Researcher: The target is a MazG nucleotide pyrophosphohydrolase domain protein from Planctomycetota.

Target sequence: MNREPNNADRAAWAENALEVFTVETYCGRYPRNLERDDLETAVGDLIADLLHYANRKGLDTDEILRSASFHFEAELAEEAQNV

Starting antibody Fv: VH: EVQLVESGGGLVQPGGSLRLSCAASGFTISDHIMNWVRQAPGKGLEWVGEIQQKLLGGTTHYAESVKGRFTISRDDSKNSLYLQMNSLKTEDTAVYYCARIQAMRTSPSGVAVYFDPWGQGTTVTVSS VL: DIVMTQTPLSLSVTPGQPASISCKSSQSLLESSGTDGLNWVLQKPGQSPQRLIYEASKRFSGVPDRFSGSGSGTDFTLKISRVEAEDVGVYYCMQFRRPLTFGQGTKLEIK

A model of the two together, with the target as the first chain:
């Protein structure tokens, strides 16, 4: 039994995926070892590649991004209420 | 005390142009999907278009009936949404509402979406 | 596009009597979470639309409990157990996949 995830949990899950990605794409470097500009680029690159993956699977990339925005917005609002 | 206030409606001839404004207060407009919805006299509600959050690049999407003629934009420094309407037709006559999509978590995997708030509307009359 | 079809389009009700409005969507509105992305809104005479129901059956704060929503998938119903004078207006069902679509509206009047 685990408590409901919070936004720190969600970000940690994303960092795990990003670690796998940056090890492949940034010469074995982890996200925590990238400069701010490189980290921003790496996040953007992963987002772009997720869209390529979705596109090749025949998924609706516009709807994926829109649904992600609903979840992100709701999760930010939840966090604000819990402070 | 979240509010949306539309302005800029009026009388315009077919083929003309008009720009509607929607001023937001009590929230940051760029954090939300913002929409225009219209209602022709004596008719039902019709979605006009939306602009995505700044985070997603602020991309716009339109109903087929207005695509190519209407443009949605926002000015984050004024916390305002705009609808530029070109090549107006008599069938564009309507009350125009701006509305914010709210998203709320309702379960571990579920998110509800709904319009809140709606503005009061501004009237556009396209008269031959 | 998801077509939202409301019946009836007009409804005249004696005060205190029930009212029922149907909404059918051309595609399922059921989401992977198990809830439906179906809203009901009310537009009272001379006013902008106001929220009533989200997730097909849940009332927004301030909505009287004489309003109830039900249904799932493609078939949805809004019921008013005892109609009051303040309930007059046009009721719309709507959904939020692009392009966003509304039902035609059901005008509720008092006899």
């Amino acid at each position: 039994m685990n408590r409901e995830p919070n936004n720190a949990d969600r970000a940690a899950w994303a960092e795990n995926a990003l670690e796998v990605f940056t090890v492949e794409t940034y010469c074995g470097r982890y996200p925590r070892n990238l400069e701010r500009d490189d980290l921003e680029t790496a996040v953007g690159d992963l987002i772009a590649d997720l869209l390529h993956y979705a596109n090749r699977k025949g998924l609706d990339t516009d709807e994926i991004l829109r649904s992600a925005s609903f979840h992100f917005e709701a999760e930010l609002a939840e966090e604000a209420q819990n402070v | 005390e979240v509010q949306l206030v539309e302005s800029g409606g009026g009388l315009v001839q077919p083929g003309g142009s008009l720009r509607l404004s929607c001023a937001a207060s009590g929230f940051t407009i760029s954090d939300h999907i913002m929409n225009w919805v219209r209602q022709a006299p004596g008719k039902g509600l019709e979605w006009v278009g939306e602009i995505q959050q700044k985070l997603l690049g602020g991309t716009t999407h339109y109903a087929e009936s207005v695509k190519g003629r209407f443009t949605i934009s926002r000015d984050d420094s004024k916390n305002s949404l705009y609808l530029q309407m070109n090549s107006l037709k008599t069938e564009d006559t309507a009350v125009y509402y701006c509305a914010r999509i709210q998203a709320m978590r309702t379960s571990p995997s579920g998110v509800a979406v709904y319009f809140d708030p709606w503005g009061q509307g501004t009237t556009v009359t396209v008269s031959s | 596009d998801i077509v939202m079809t409301q019946t009836p389009l007009s409804l005249s009700v004696t005060p205190g009597q029930p009212a029922s409005i149907s909404c059918k969507s051309s595609q399922s509105l059921l989401e992977s979470s198990g809830t439906d992305g179906l809203n009901w809104v009310l537009q009272k005479p001379g006013q902008s639309p106001q929220r009533l129901i989200y997730e097909a059956s849940k009332r927004f704060s301030g909505v009287p409990d004489r309003f109830s929503g039900s249904g799932s998938g493609t078939d949805f119903t809004l019921k008013i157990s005892r109609v009051e004078a303040e309930d007059v207006g046009v009721y719309y069902c709507m959904q939020f996949r692009r392009p966003l679509t509304f039902g035609q509206g059901t005008k509720l009047e008092i006899k």

Modeller: All structures and binding outcomes here are computed predictions, not measurements.

Researcher: I number each chain sequentially, marking the antibody's heavy and light chains H: and L: and leaving target residues unprefixed. Gain, loss or no change from L:R98Y?

Modeller: No predicted change, so the start remains the running best. In CDR-L3, L:R98 forms a salt bridge with E63 but lies against the similarly charged R66. Tyrosine gives up both contacts for a backbone hydrogen bond to E63, while CDR-H2 adjusts around S69 and F72. Relief from repulsion may offset the lost contacts.

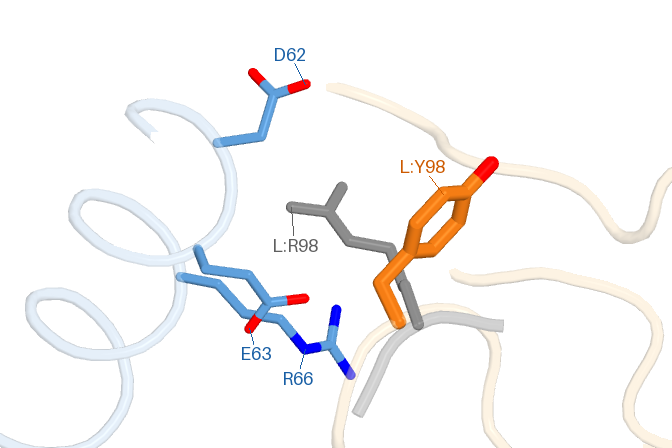
L:R98Y beside D62, E63 and R66, with the old side chain gray, the new one orange and target residues blue. The close-ups each come from a single predicted structure, whose polar contacts are dashed; the text counts only contacts that most of the models share.

Researcher: Is the interaction likely to be reinforced by H:I33F+H:R105K?

Modeller: Yes, it is predicted to be stronger, and this variant becomes the running best. In CDR-H1, H:I33 touches F70, and the larger phenylalanine also reaches R66. In CDR-H3, lysine keeps arginine's salt bridge to E75 and stays near the positive R10, but trades the bridge to E78 for packing against A74 and E78. Broader packing may explain the gain, though neither replacement can be credited alone.

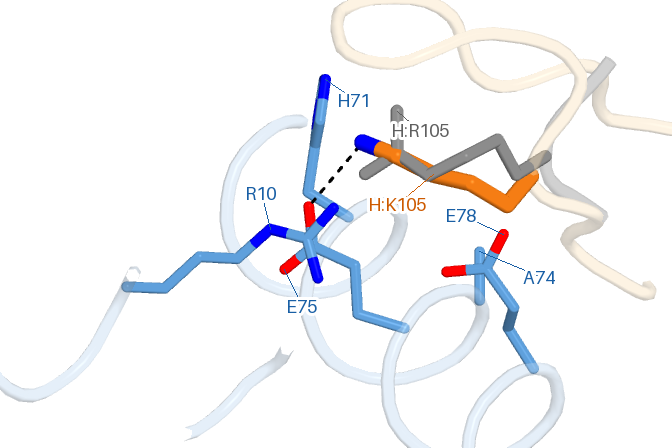
H:R105K with R10, H71, A74, E75 and E78.

Researcher: Is H:E50R deleterious to binding?

Modeller: Yes, it is predicted to be deleterious, so glutamate stays. H:E50 in CDR-H2 makes a salt bridge with R66, whereas arginine hardly reaches that residue and shares its charge. Other contacts shift too: H:F33 moves from R66 to S69, and H:L56 from L65 to F72. Losing the charge pair is the likeliest cause.

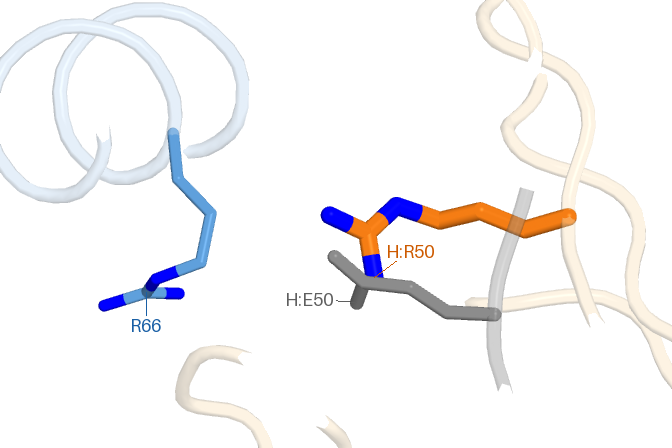
H:E50R beside the target's R66.

Researcher: So if I introduce H:Q102A, does binding go down?

Modeller: No, predicted binding holds steady, and the running best is unchanged. Either residue at this CDR-H3 position only grazes E73, so trimming the side chain probably removes little of use. H:K105 loses its contact with A74 at no evident cost.

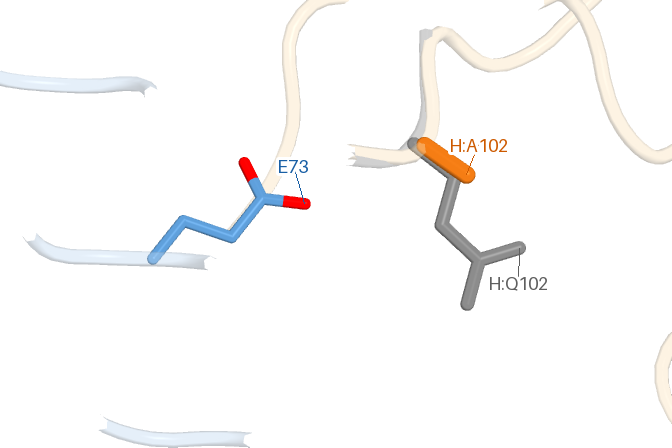
H:Q102A beside the target's E73.

Researcher: Compare the H:A103M+H:K105L variant with the running best: which binds more tightly?

Modeller: The running best does, in the prediction. In CDR-H3, H:A103 rests against F70 and E73, with a backbone hydrogen bond to E73. Methionine extends to A74 but loses that bond, and E73 exchanges its hydrogen bond with H:H32 for one with H:Q53. Leucine still touches A74 and E75 but cannot form lysine's salt bridge. Crowding, the missing charge or both could be responsible.

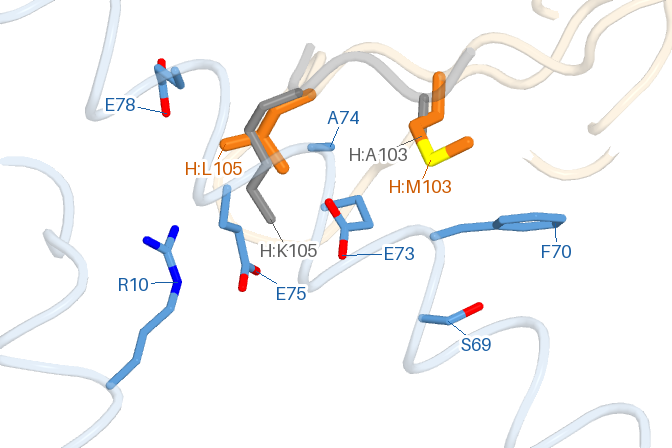
H:A103M+H:K105L with R10, S69, F70, E73, A74, E75 and E78.

Researcher: Gain, loss or no change from H:Q102H+H:A103Y?

Modeller: A predicted loss, so neither is kept. Histidine makes no stable contact, where glutamine makes very little anyway. Tyrosine behaves like methionine: it reaches A74, loses the backbone bond, and E73 again switches from H:H32 to H:Q53. That repetition suggests bulk is unwelcome in place of H:A103, although this pair does not isolate it.

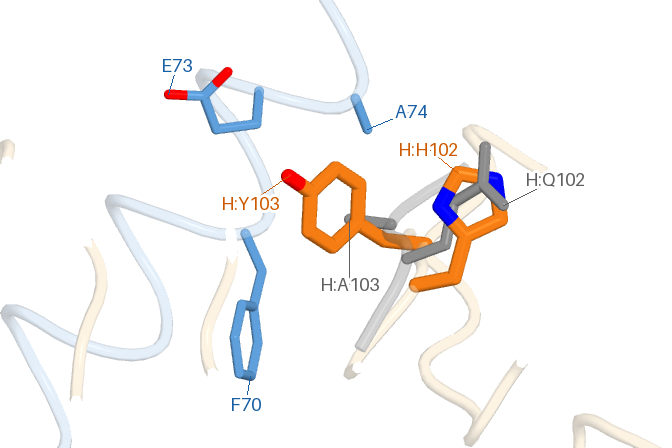
H:Q102H+H:A103Y with F70, E73 and A74.

Researcher: Is the interaction likely to be reinforced by H:K105S+L:F96R?

Modeller: No, it is predicted to be undermined, and the running best stands. Serine is short and uncharged, so it loses the E75 salt bridge and only brushes A74 and E78. In CDR-L3, arginine preserves the backbone hydrogen bond between L:F96 and R66. The contacts point toward the lost lysine, but an added positive charge near R66 could also contribute.

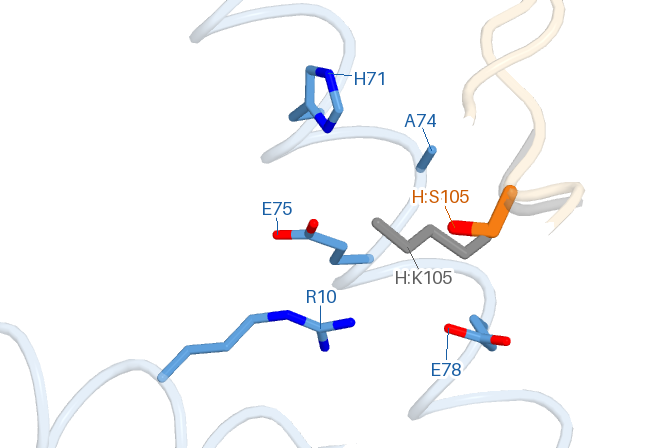
H:K105S with R10, H71, A74, E75 and E78.

Researcher: Is L:L100I deleterious to binding?

Modeller: No, it is modelled as neutral, and leucine stays. This CDR-L3 residue sits at the margin of the interface, scarcely meeting R66 in either form. Moving a branch on a hydrophobic side chain probably matters little there.

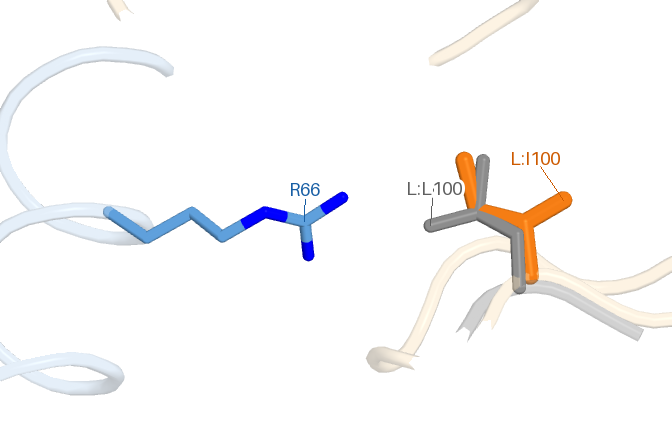
L:L100I beside the target's R66.

Researcher: If I introduce H:Q53N, does binding go down?

Modeller: No, predicted binding goes up, giving a new running best. Both amides hydrogen-bond to S69 from CDR-H2, so the contacts do not explain the gain. Asparagine is one methylene shorter and might sacrifice less flexibility in making the bond, but that is conjecture.

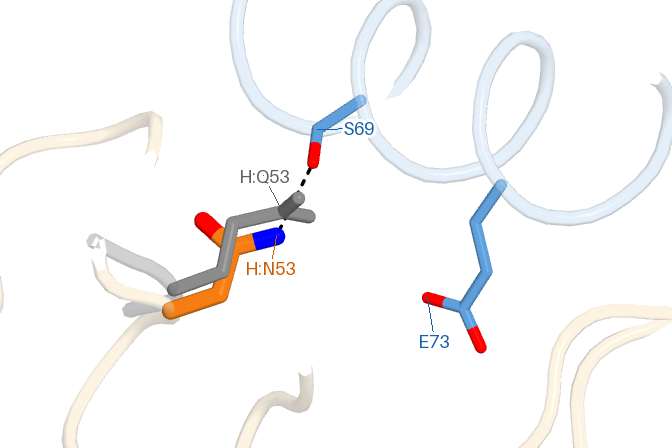
H:Q53N with S69 and E73.

Researcher: Which binds more tightly, the H:A103F variant or the running best?

Modeller: The running best, by a wide predicted margin. Alanine now lies against F70 and E73 without the earlier backbone bond. Phenylalanine touches E73 and A74 but leaves F70, and H:H32 loses its hydrogen bond to E73. This replacement comes alone, so it is the clearest evidence that the position needs a small residue, probably because the loop sits too close to the target helix to accommodate a ring.

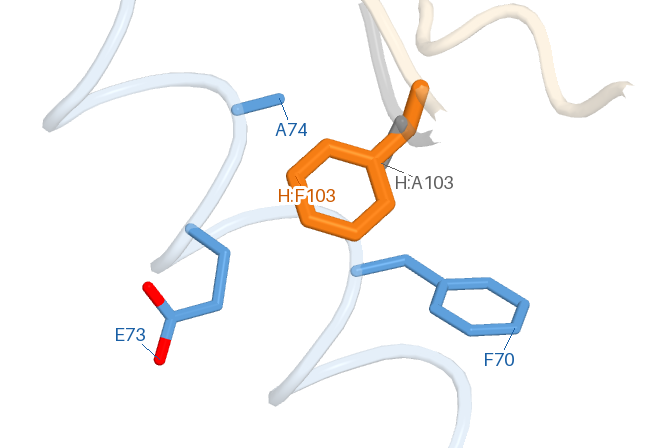
H:A103F with F70, E73 and A74.

Researcher: Gain, loss or no change from L:R98L?

Modeller: A predicted gain, and it is carried forward. In the running best, the arginine now pairs with D62 while remaining near the positive R66. Leucine gives up that salt bridge, nestles against R66 and makes a backbone hydrogen bond to E63. The framework residue H:H61 also comes against D62, and L:R97 against E63. Tyrosine removes the charge too, without a gain in the starting design, so leucine's fit against R66 plausibly matters beyond relieving repulsion.

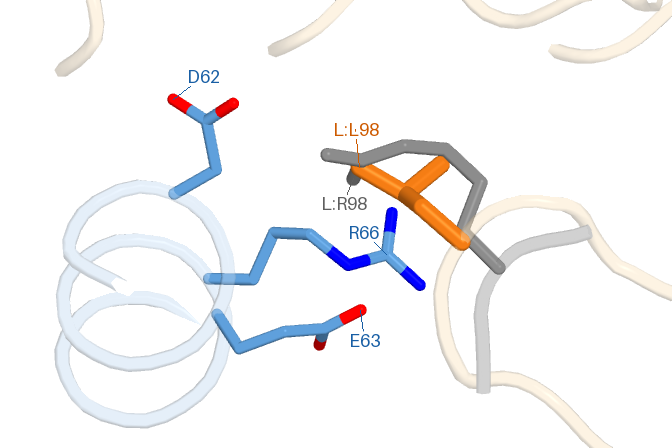
L:R98L with D62, E63 and R66.

Researcher: Is the interaction likely to be reinforced by H:I101D?

Modeller: No, the prediction leaves it as is, so isoleucine stays. Both residues contact F70 from CDR-H3, while H:H61 changes from packing against D62 to hydrogen bonding with it. A charge beside an aromatic ring might seem costly, and the contacts do not clearly explain why it is tolerated.

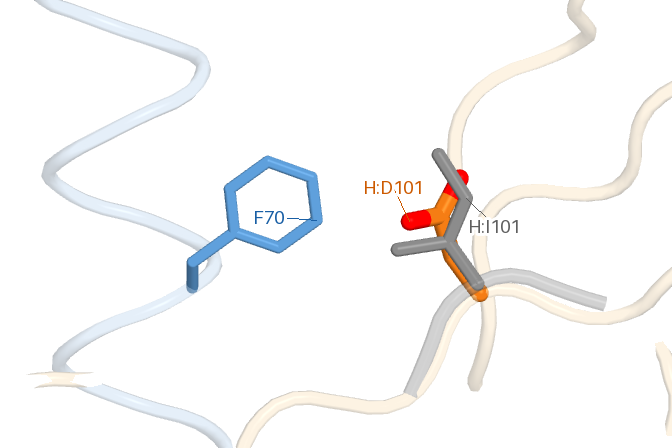
H:I101D beside the target's F70.

Researcher: Is H:M104S deleterious to binding?

Modeller: No, it is predicted to be neutral and is not adopted. Although it lies between H:A103 and H:K105 in CDR-H3, this residue only skims A74, whether long and hydrophobic or short and polar. Its side chain seems to contribute little.

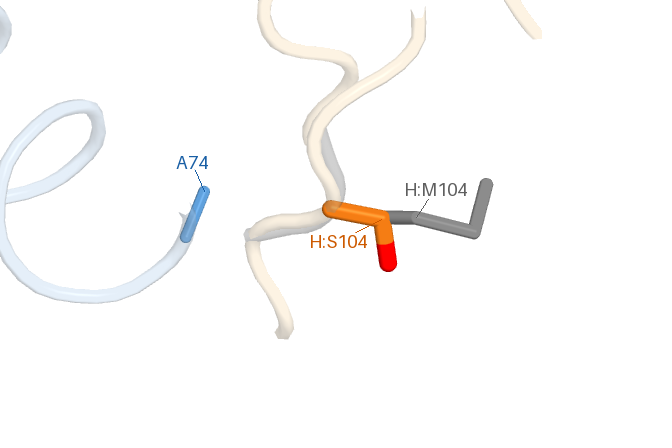
H:M104S beside the target's A74.

Researcher: So if I introduce L:F96Q, does binding drop?

Modeller: No, computed binding holds steady, and phenylalanine stays. The hydrogen bond from this CDR-L3 position to R66 uses the backbone, which glutamine supplies equally well. That probably explains why the ring is dispensable.

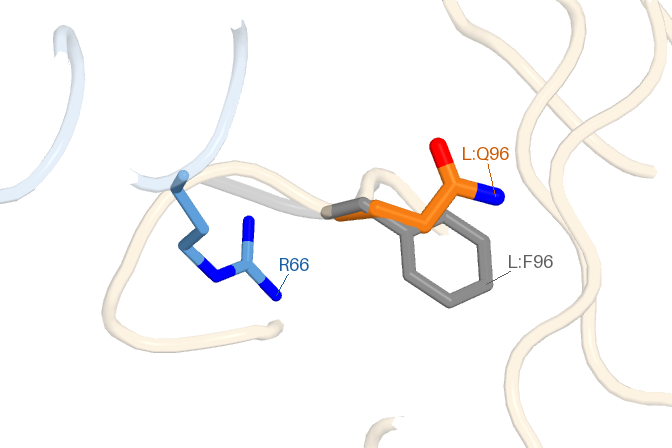
L:F96Q beside the target's R66.

Researcher: Compare the L:F96L variant with the running best: which binds more tightly?

Modeller: Neither; their predictions look equivalent, so the running best remains. The backbone bond to R66 survives again, and H:P108 slips away from P5, in a target loop, without apparent penalty. Aromatic, polar and aliphatic side chains all seem acceptable here.

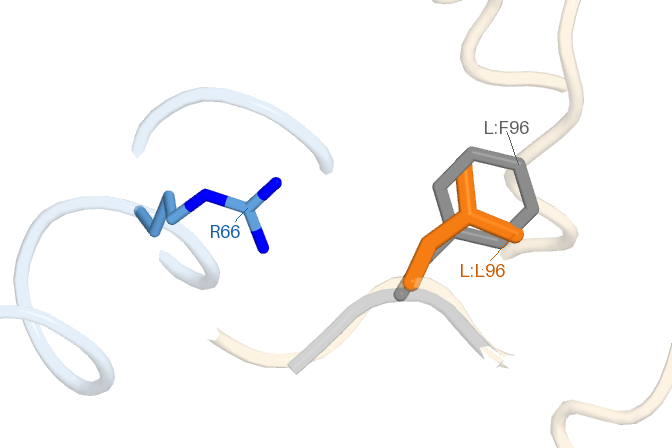
L:F96L beside the target's R66.

Researcher: Gain, loss or no change from H:H32D?

Modeller: No predicted change, and histidine stays. H:H32 in CDR-H1 hydrogen-bonds to E73, whereas aspartate finds no lasting contact, and H:A103 also loses touch with E73. The histidine's bond therefore looks expendable, which suggests its loss alone does not explain the poorer variants with bulky residues in place of H:A103.

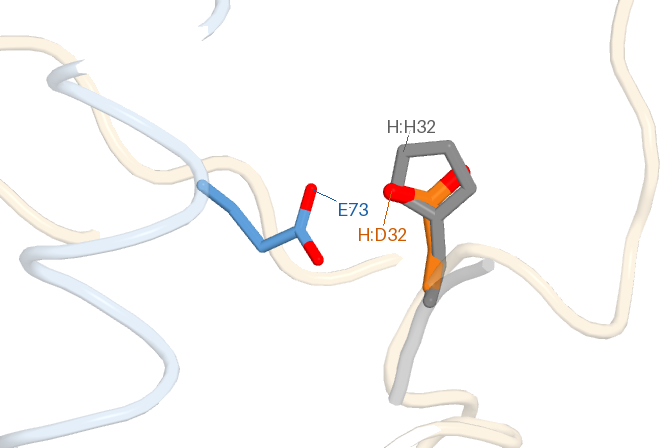
H:H32D beside the target's E73.

Researcher: Which design ranks best overall?

Modeller: The one carrying H:I33F+H:Q53N+H:R105K+L:R98L. It is predicted to bind far better than the start, and its interface is modelled with confidence.

Its sequence: VH: EVQLVESGGGLVQPGGSLRLSCAASGFTISDHFMNWVRQAPGKGLEWVGEIQNKLLGGTTHYAESVKGRFTISRDDSKNSLYLQMNSLKTEDTAVYYCARIQAMKTSPSGVAVYFDPWGQGTTVTVSS VL: DIVMTQTPLSLSVTPGQPASISCKSSQSLLESSGTDGLNWVLQKPGQSPQRLIYEASKRFSGVPDRFSGSGSGTDFTLKISRVEAEDVGVYYCMQFRLPLTFGQGTKLEIK

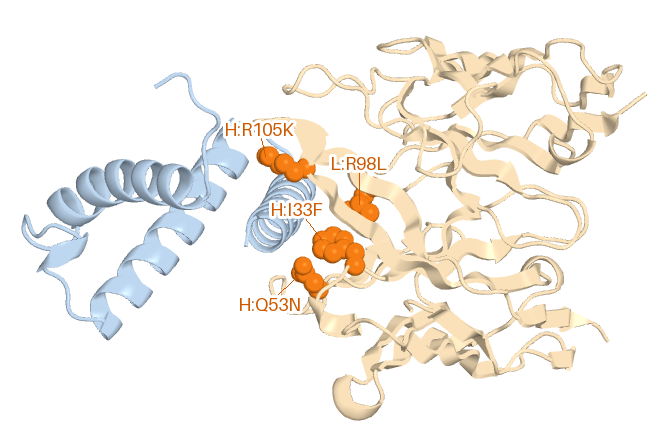
The whole final complex, with the target pale blue, the binder pale orange and side chains that differ from the start as orange spheres.

Researcher: What does this target want from a binder?

Modeller: The predictions favor covering the helical face from D62 to E78. Around R66, they favor an acidic partner, H:E50, with uncharged packing from L:L98 and H:F33. S69 takes a hydrogen bond from a short amide, H:N53, while H:L56 covers L65 and S69 and H:L55 meets F72. F70 is surrounded by H:F33, H:I101, H:A103, H:V111 and H:V113, although the isoleucine can give way to aspartate, and no variant probes those valines or the CDR-H2 leucines. Near E75 and E78, a long positive side chain such as H:K105 appears suitable, though the evidence for it and for H:F33 comes only from paired replacements.

Above all, the predictions favor keeping H:A103 small. They also argue against reversing the charge of H:E50 and, more tentatively, against other positive side chains beside R66. There is more freedom at H:H32, H:Q102, H:M104, L:F96 and L:L100, where single replacements leave predicted binding about the same.